A nanobody against the UPF0225 protein YchJ

The nanobody in this study covers a mixed surface on YchJ, its target. On one side is a helix bearing an exposed phenylalanine and an aspartate. On the other are strands in which aromatic and aliphatic side chains lie among charged ones. All structures and outcomes described here are computed predictions, untested by experiment.

Target sequence: MSQPCPCGSADEYSLCCGRIVSGERVAPDPSHLMRSRYCAFVMKDADYLIKSWHPTCNAAAFRDDIIAGFANTRWLGLTIFEHTWSEAENTGYVSFIARFSEQGKNGAIIERSRFIKENGQWYYIDGTRPQLGRNDPCPCGSGKKFKKCCGQ

Starting nanobody sequence: QVQLQESGGGLVQAGESLRLSCAASGGDLSRYAMGWFRQAPGKEREFVASIVWSSGNSYAMDFVKGRFTISRDNSKNTLYLQMNSLKPEDTAVYYCAAREFFPGGSPRGYYDYWGQGTQVTVSS

A model of the two together, with the target as the first chain:
Amino acid sequence: MSQPCPCGSADEYSLCCGRIVSGERVAPDPSHLMRSRYCAFVMKDADYLIKSWHPTCNAAAFRDDIIAGFANTRWLGLTIFEHTWSEAENTGYVSFIARFSEQGKNGAIIERSRFIKENGQWYYIDGTRPQLGRNDPCPCGSGKKFKKCCGQ
Amino acid sequence: QVQLQESGGGLVQAGESLRLSCAASGGDLSRYAMGWFRQAPGKEREFVASIVWSSGNSYAMDFVKGRFTISRDNSKNTLYLQMNSLKPEDTAVYYCAAREFFPGGSPRGYYDYWGQGTQVTVSS
């Protein structure tokens, strides 16, 4: 039986990010690649995380660090709050908050991730800090200010 | 919350070695990656190398590969950059930086905590 896709879509995983992780479907844009990578964190799929990272970044060197992180982290949800890309320039960006719990303490990964498209495939490269004001509404939709929510 | 203080910079001749230190305080480093950046006059700040504090796994850019080694000492909460075979183009202010580490995050990503920098000058 299938399960809801962890990426937050209304679809079952096997019909959503599962098709991208398995290689049945190529991610059509950076947002879909980011969602599939989040699902790989949830599913503890280090191989997919490394494969979806651009080869020049040598993600394989951090395989043990990636795997070590799986055991300590329970993922609470993904919010994408910015997505821009250009087919003409083969570049794209996704800003997101990925919430987690680690040893009973809540945390969040907040990044403006950069992606490039090569040979018909999107790859993750690196990231910068998203432009978020401390007093802005939190992008996660809690209704709290960023500094009192995910920006803690 | 993490505070960083670099030391060890100075003037050296091409071909010589220098070791930079970065003392860290104010936090549990086990959740961090630390790195070295440098900024030459008139140029953008550039990433040099990083290390995942807990594991000791590291990454260095190709332009310093084989010459610079990043390391850390858990007991002293100190990050090091050993710089060998220095060249005039290595002249820059070197910055120590720290970021929260997360699985699958790029070692070249953004860093939240920065030291004041230490000048390295390599004469020909």

Residues are numbered sequentially along each chain, without an antibody numbering scheme. At the outset, the binder's CDR2 loop meets the helix at target F62 and D65, while its long CDR3 loop spreads across the strands to target R129. Each mutant is made from the best design so far, called the template, and compared with it.

1. Per the model, Y110E probably impairs recognition of the target. In the starting CDR3, Y110 rests against target E111, T128 and R129, hydrogen bonds to the backbone of target I110, and pairs its own backbone with that of target G127. Glutamate replaces the broad ring with a flexible acid, a change this starting interface may be unable to absorb. The mutant has no reliable pose, so the cause is uncertain, and the edit is dropped.

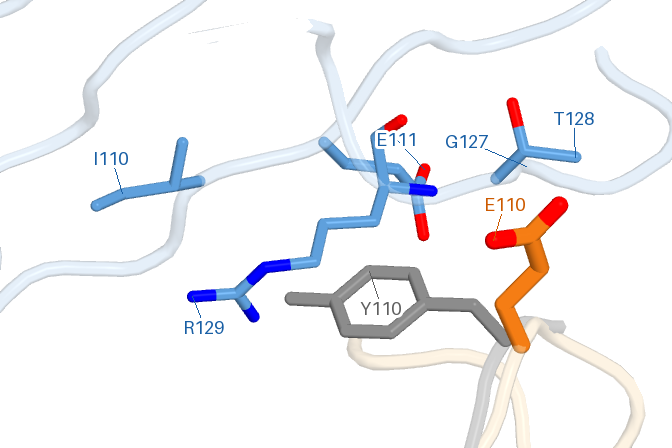
Y110E is laid onto the starting pose beside target I110, E111, G127, T128 and R129, with the old side chain gray, the new one orange and the target's residues blue. Throughout, dashed lines are the polar contacts of just the one model drawn; the text follows the consensus of the predictions, so the two can differ.

2. Assessing S55L suggests poorer binding to the target. The binder's S55, in CDR2, donates a hydrogen bond to target D65. Leucine cannot do this and would bring a larger, nonpolar group up to a carboxylate. That mismatch is a plausible explanation, although the mutant cannot be placed on the target with confidence. Serine stays.

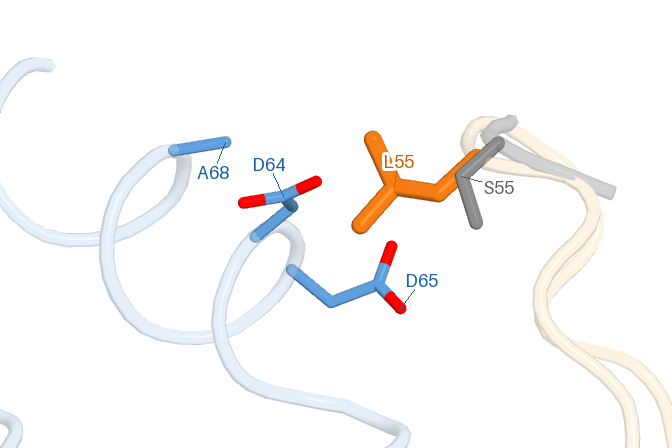
S55L is laid onto the starting pose near target D64, D65 and A68.

3. With N57K, predicted affinity goes down. The binder's N57, also in CDR2, lies against target D65 and hydrogen bonds to it. Lysine might seem a natural partner for an aspartate, but no dependable pose emerges to show a salt bridge. The site may need the short reach of an amide more than an opposite charge. The template is unchanged.

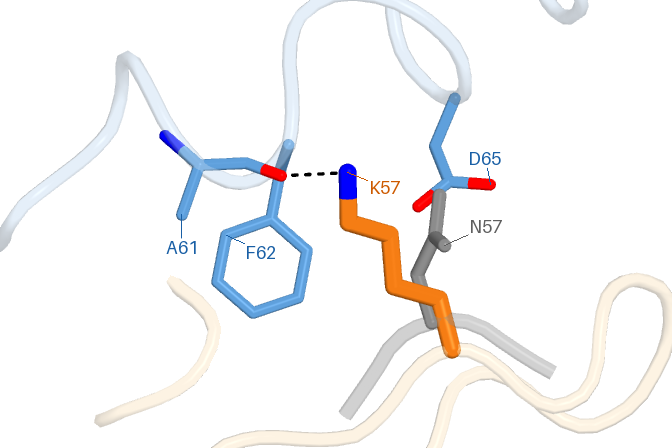
N57K is shown with target A61, F62 and D65.

4. The binder with F102I/D112V is expected to bind the target less avidly than the template. In CDR3, F102 leans on target I109, and D112 forms a salt bridge with target R129. The edits exchange a ring for a branched side chain and remove the charge that the bridge requires. With two changes and no clear pose, the loss cannot be assigned to either, and both are discarded.

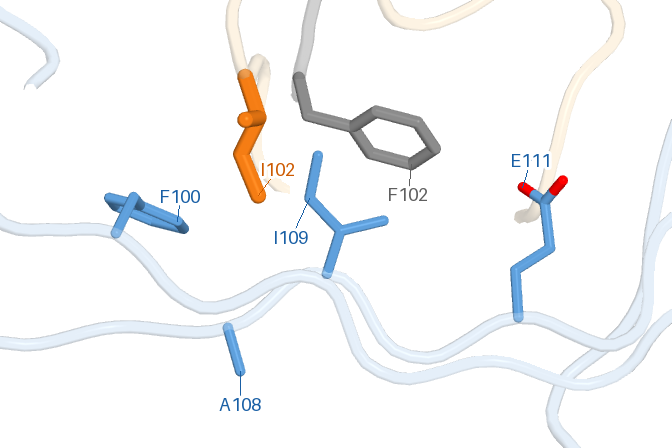
The F102I edit is shown with target F100, A108, I109 and E111.

5. Per the model, F102H probably enhances recognition of the target. Histidine keeps the phenylalanine's contact with target I109 and also touches target F100. Its smaller, more polar ring may suit a position where hydrophobic residues lie near target E111, but the contacts alone do not establish why it helps. This mutant becomes the template.

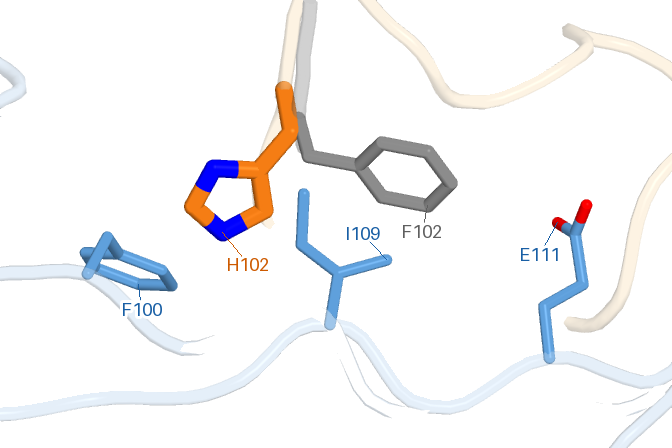
F102H is shown with target F100, I109 and E111.

6. Evaluating F101Y suggests essentially unchanged binding. The binder's F101, in CDR3, lies against target D65, and tyrosine does the same, its hydroxyl finding no new partner on the target. Elsewhere, binder Y110 loses its hydrogen bond to the backbone of target I110, at no evident net cost. The two rings appear interchangeable here, and the template keeps phenylalanine.

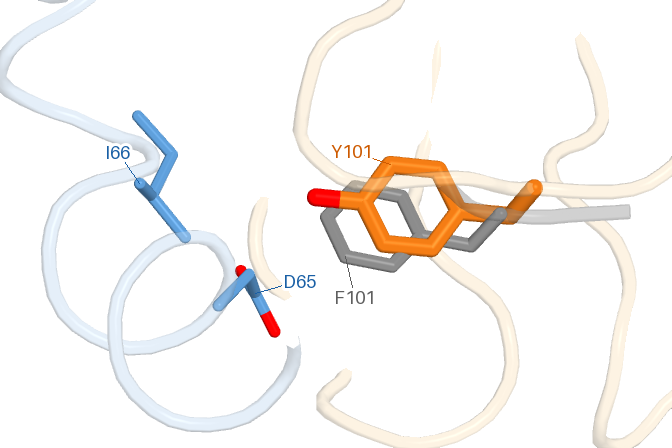
F101Y is shown with target D65 and I66.

7. With G105L, predicted affinity goes up. The binder's G105, in the middle of CDR3, only grazes target W53 and Y124. Leucine supplies a side chain that settles against target I109, and the backbone of neighboring binder G104 recovers a hydrogen bond to target R37 seen in the starting design. The gain probably comes from covering nonpolar surface that glycine leaves bare, perhaps helped by a less flexible loop. L105 joins H102 in the template.

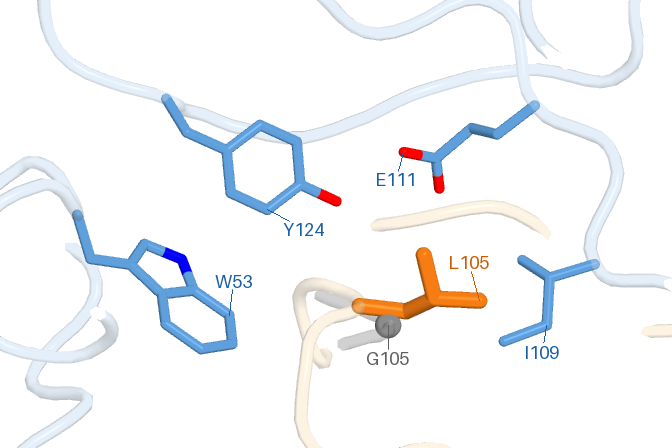
G105L is shown with target W53, I109, E111 and Y124.

8. The binder with Y110N is predicted to bind about as avidly as the template. Asparagine gives up the tyrosine's packing against target E111 and R129. It retains the contact with target T128, the hydrogen bond to the backbone of target I110 and the backbone pairing with target G127. In this template, then, the ring seems dispensable so long as the chain stays anchored. The edit brings no advantage and is not adopted.

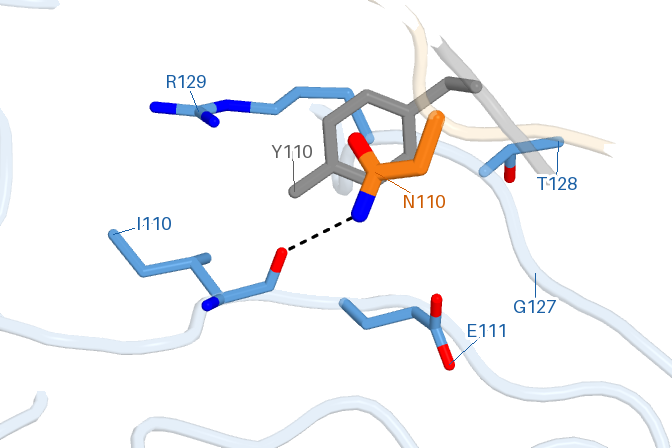
Y110N is shown with target I110, E111, G127, T128 and R129.

9. Per the model, F101P probably weakens recognition of the target. Proline loses the phenylalanine's contact with target D65 and makes no lasting contact of its own. Two residues along, binder P103 also comes away from target I66. Proline restricts the backbone and has no amide hydrogen, so it may reshape the loop as well as remove a useful ring. Phenylalanine is retained.

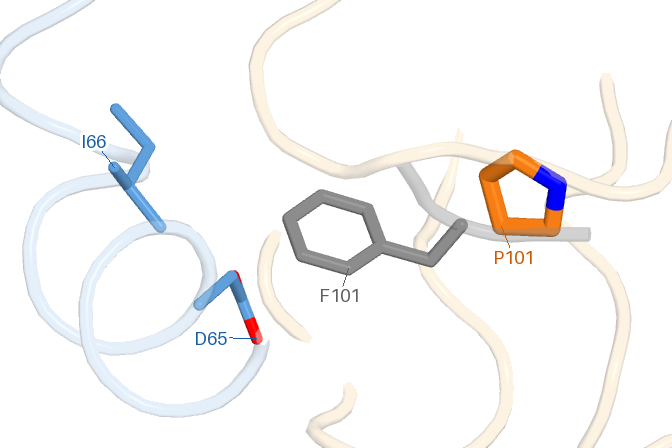
F101P is shown with target D65 and I66.

10. Assessing H102V suggests that binding stays much the same. Valine still packs against target I109 but no longer reaches target F100. The histidine's extra contact is therefore unlikely to explain its earlier advantage. Both residues are smaller than the original phenylalanine, so the position may simply prefer less bulk. This result also casts suspicion on D112V in mutant 4, though that edit is never tried alone. Histidine remains in the template.

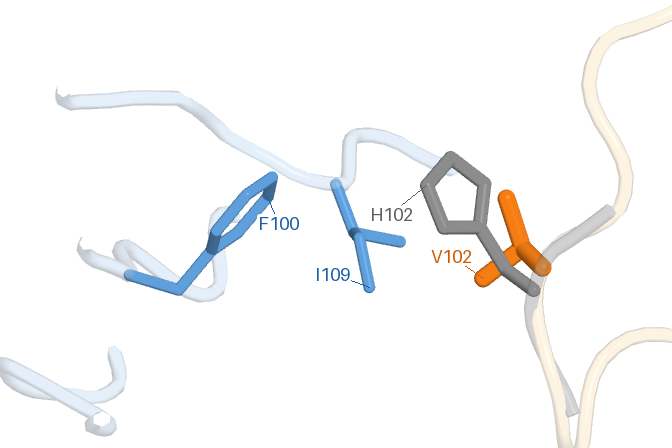
H102V is shown with target F100 and I109.

11. With G104M, predicted affinity rises by a large margin. Glycine at this CDR3 position offers only a backbone hydrogen bond to target R37. Methionine trades it for contacts with target F41, W75, F96, A98 and I109, which together form a hydrophobic pocket. Binder H102 meanwhile shifts from target F100 to W75. A long, flexible thioether side chain adapts well to a recess lined with aromatic rings, and filling this one is the likely source of the gain. M104 is carried forward.

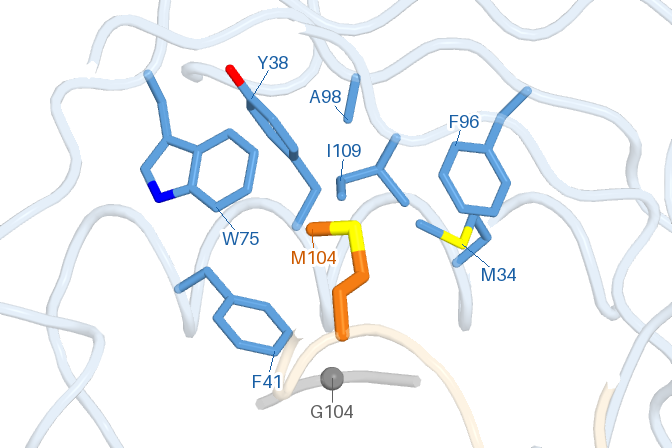
G104M is shown with target M34, Y38, F41, W75, F96, A98 and I109.

12. The binder with F101Y/G109S is expected to bind more avidly than the template. Y101 lies against target D65 just as phenylalanine does. Further along CDR3, G109 merely brushes target D126 and G127, whereas serine hydrogen bonds to target E111 and Y124 and to the backbone of target G127. The adjacent binder R108 also gains a salt bridge with target D126. These polar contacts point to the serine, especially as F101Y is neutral on an earlier template, but G109S is not tested alone. Both edits enter the template.

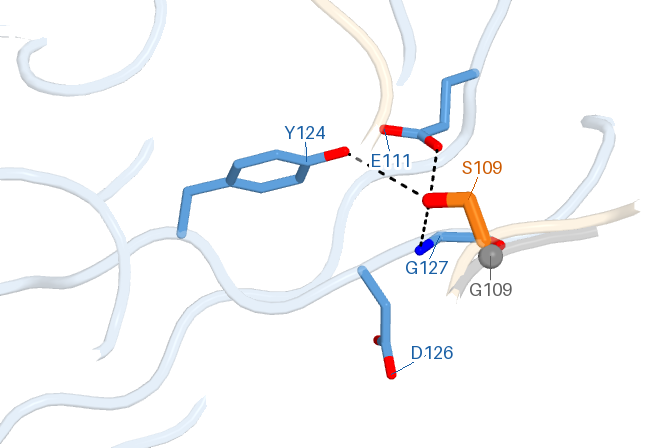
The G109S edit is shown with target E111, Y124, D126 and G127.

13. Per the model, Y110E on this template probably leaves recognition of the target intact. Glutamate keeps the backbone pairing with target G127 and the contact with target T128. It loses the other ring contacts and the bond to target I110, but hydrogen bonds to the backbone of target R129. Binder R108 exchanges its salt bridge with target D126 for packing against target I125. The same edit is harmful in mutant 1, which suggests that the contacts acquired since then make the interface more forgiving. Tyrosine is kept.

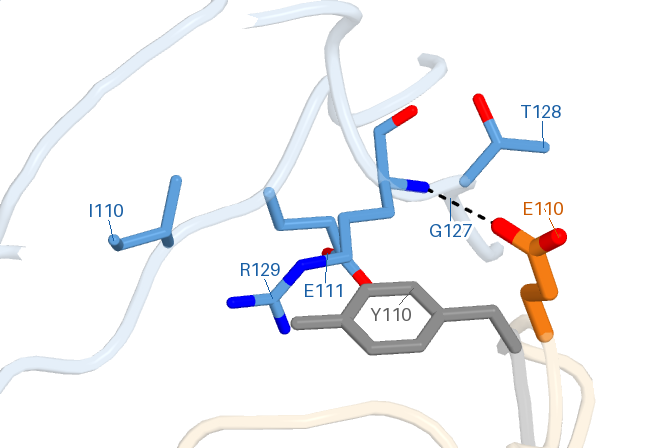
Y110E is shown with target I110, E111, G127, T128 and R129.

14. Evaluating S109N suggests poorer binding to the target. Asparagine preserves the serine's hydrogen bonds to target E111 and the backbone of target G127, but loses the one to target Y124 and presses against target D126 and G127. Next door, binder Y110 parts from target E111, while binder R108 picks up a contact with target I125. The amide is probably too large for a niche in which a hydroxyl reaches all its partners. S109 stays.

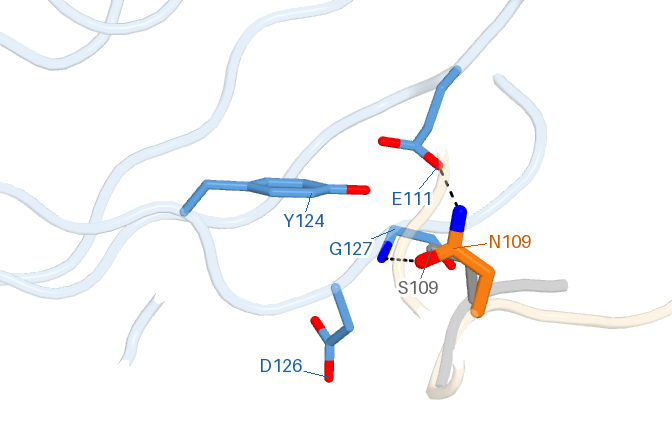
S109N is shown with target E111, Y124, D126 and G127.

15. With Y110E/Y111F, predicted affinity holds level. Glutamate again replaces the tyrosine's wider contacts with a touch on target T128 and hydrogen bonds to the backbone of target G127 and R129. Binder position 111 makes no persistent contact with the target as either tyrosine or phenylalanine. Since Y110E alone is neutral on this template, removing the hydroxyl at 111 seems to matter little. Neither edit is taken up.

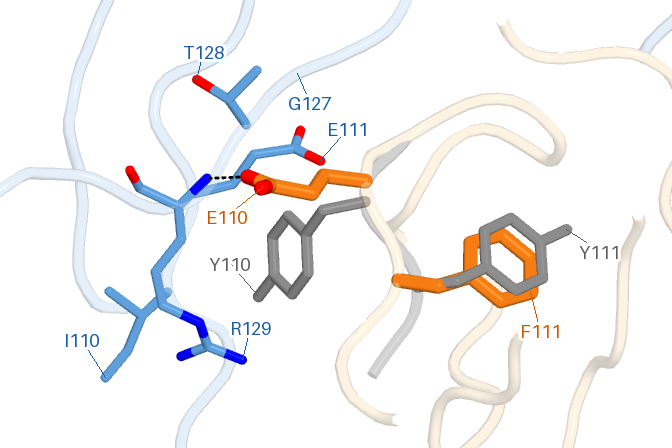
Y110E/Y111F is shown with target I110, E111, G127, T128 and R129.

16. The binder with S50K/S58D is predicted to bind less avidly than the template. Both serines belong to CDR2 and lie at the fringe of the contact with target F62. K50 now packs against that ring, while D58, like the serine before it, only skims target A61 and F62. The wider changes are in CDR3, where S106 loses its packing against target W53 and D126, P107 moves from target F62 to C57, and R108 meets target I125. The lysine may crowd P107 off the ring, but the two edits are not separated, and both are rejected.

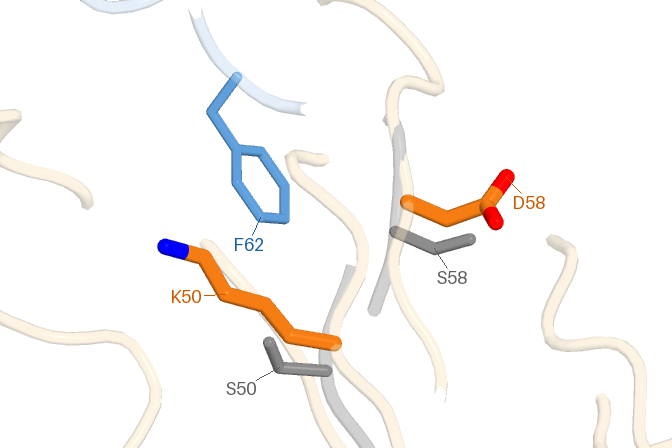
S50K/S58D is shown with target F62.

The best design overall is mutant 12, which differs from the start by F101Y/F102H/G104M/G105L/G109S, all in CDR3. It is predicted to bind far better than the starting nanobody, and its interface is modelled with confidence.

Final nanobody sequence: QVQLQESGGGLVQAGESLRLSCAASGGDLSRYAMGWFRQAPGKEREFVASIVWSSGNSYAMDFVKGRFTISRDNSKNTLYLQMNSLKPEDTAVYYCAAREYHPMLSPRSYYDYWGQGTQVTVSS

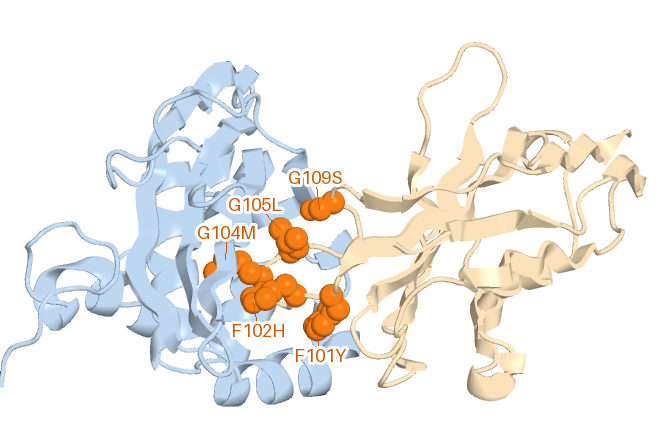
The final complex is shown whole, with the target pale blue, the binder pale orange and the side chains that differ from the start as orange spheres.

Above all, the predictions favor filling the pocket formed by target F41, W75, F96, A98 and I109, which methionine does from binder position 104. Around it, they favor leucine at 105 and a modest side chain, histidine or valine, at 102, both against target I109. At binder position 109 they favor a small hydroxyl that can reach target E111, Y124 and the backbone of G127.

On the helix, the preferred binder keeps the short polar S55 and N57 for target D65, with phenylalanine or tyrosine at 101 alongside, and leaves V52, Y59 and P107 against target F62. Binder position 110 pairs with the target backbone and accepts polar replacements once the rest of CDR3 is improved. The salt bridge from binder D112 to target R129 is prudent to keep, although its worth is not isolated. The predictions argue against leucine at 55, lysine at 57, proline at 101, asparagine at 109, and the paired introduction of charges at 50 and 58 beside target F62.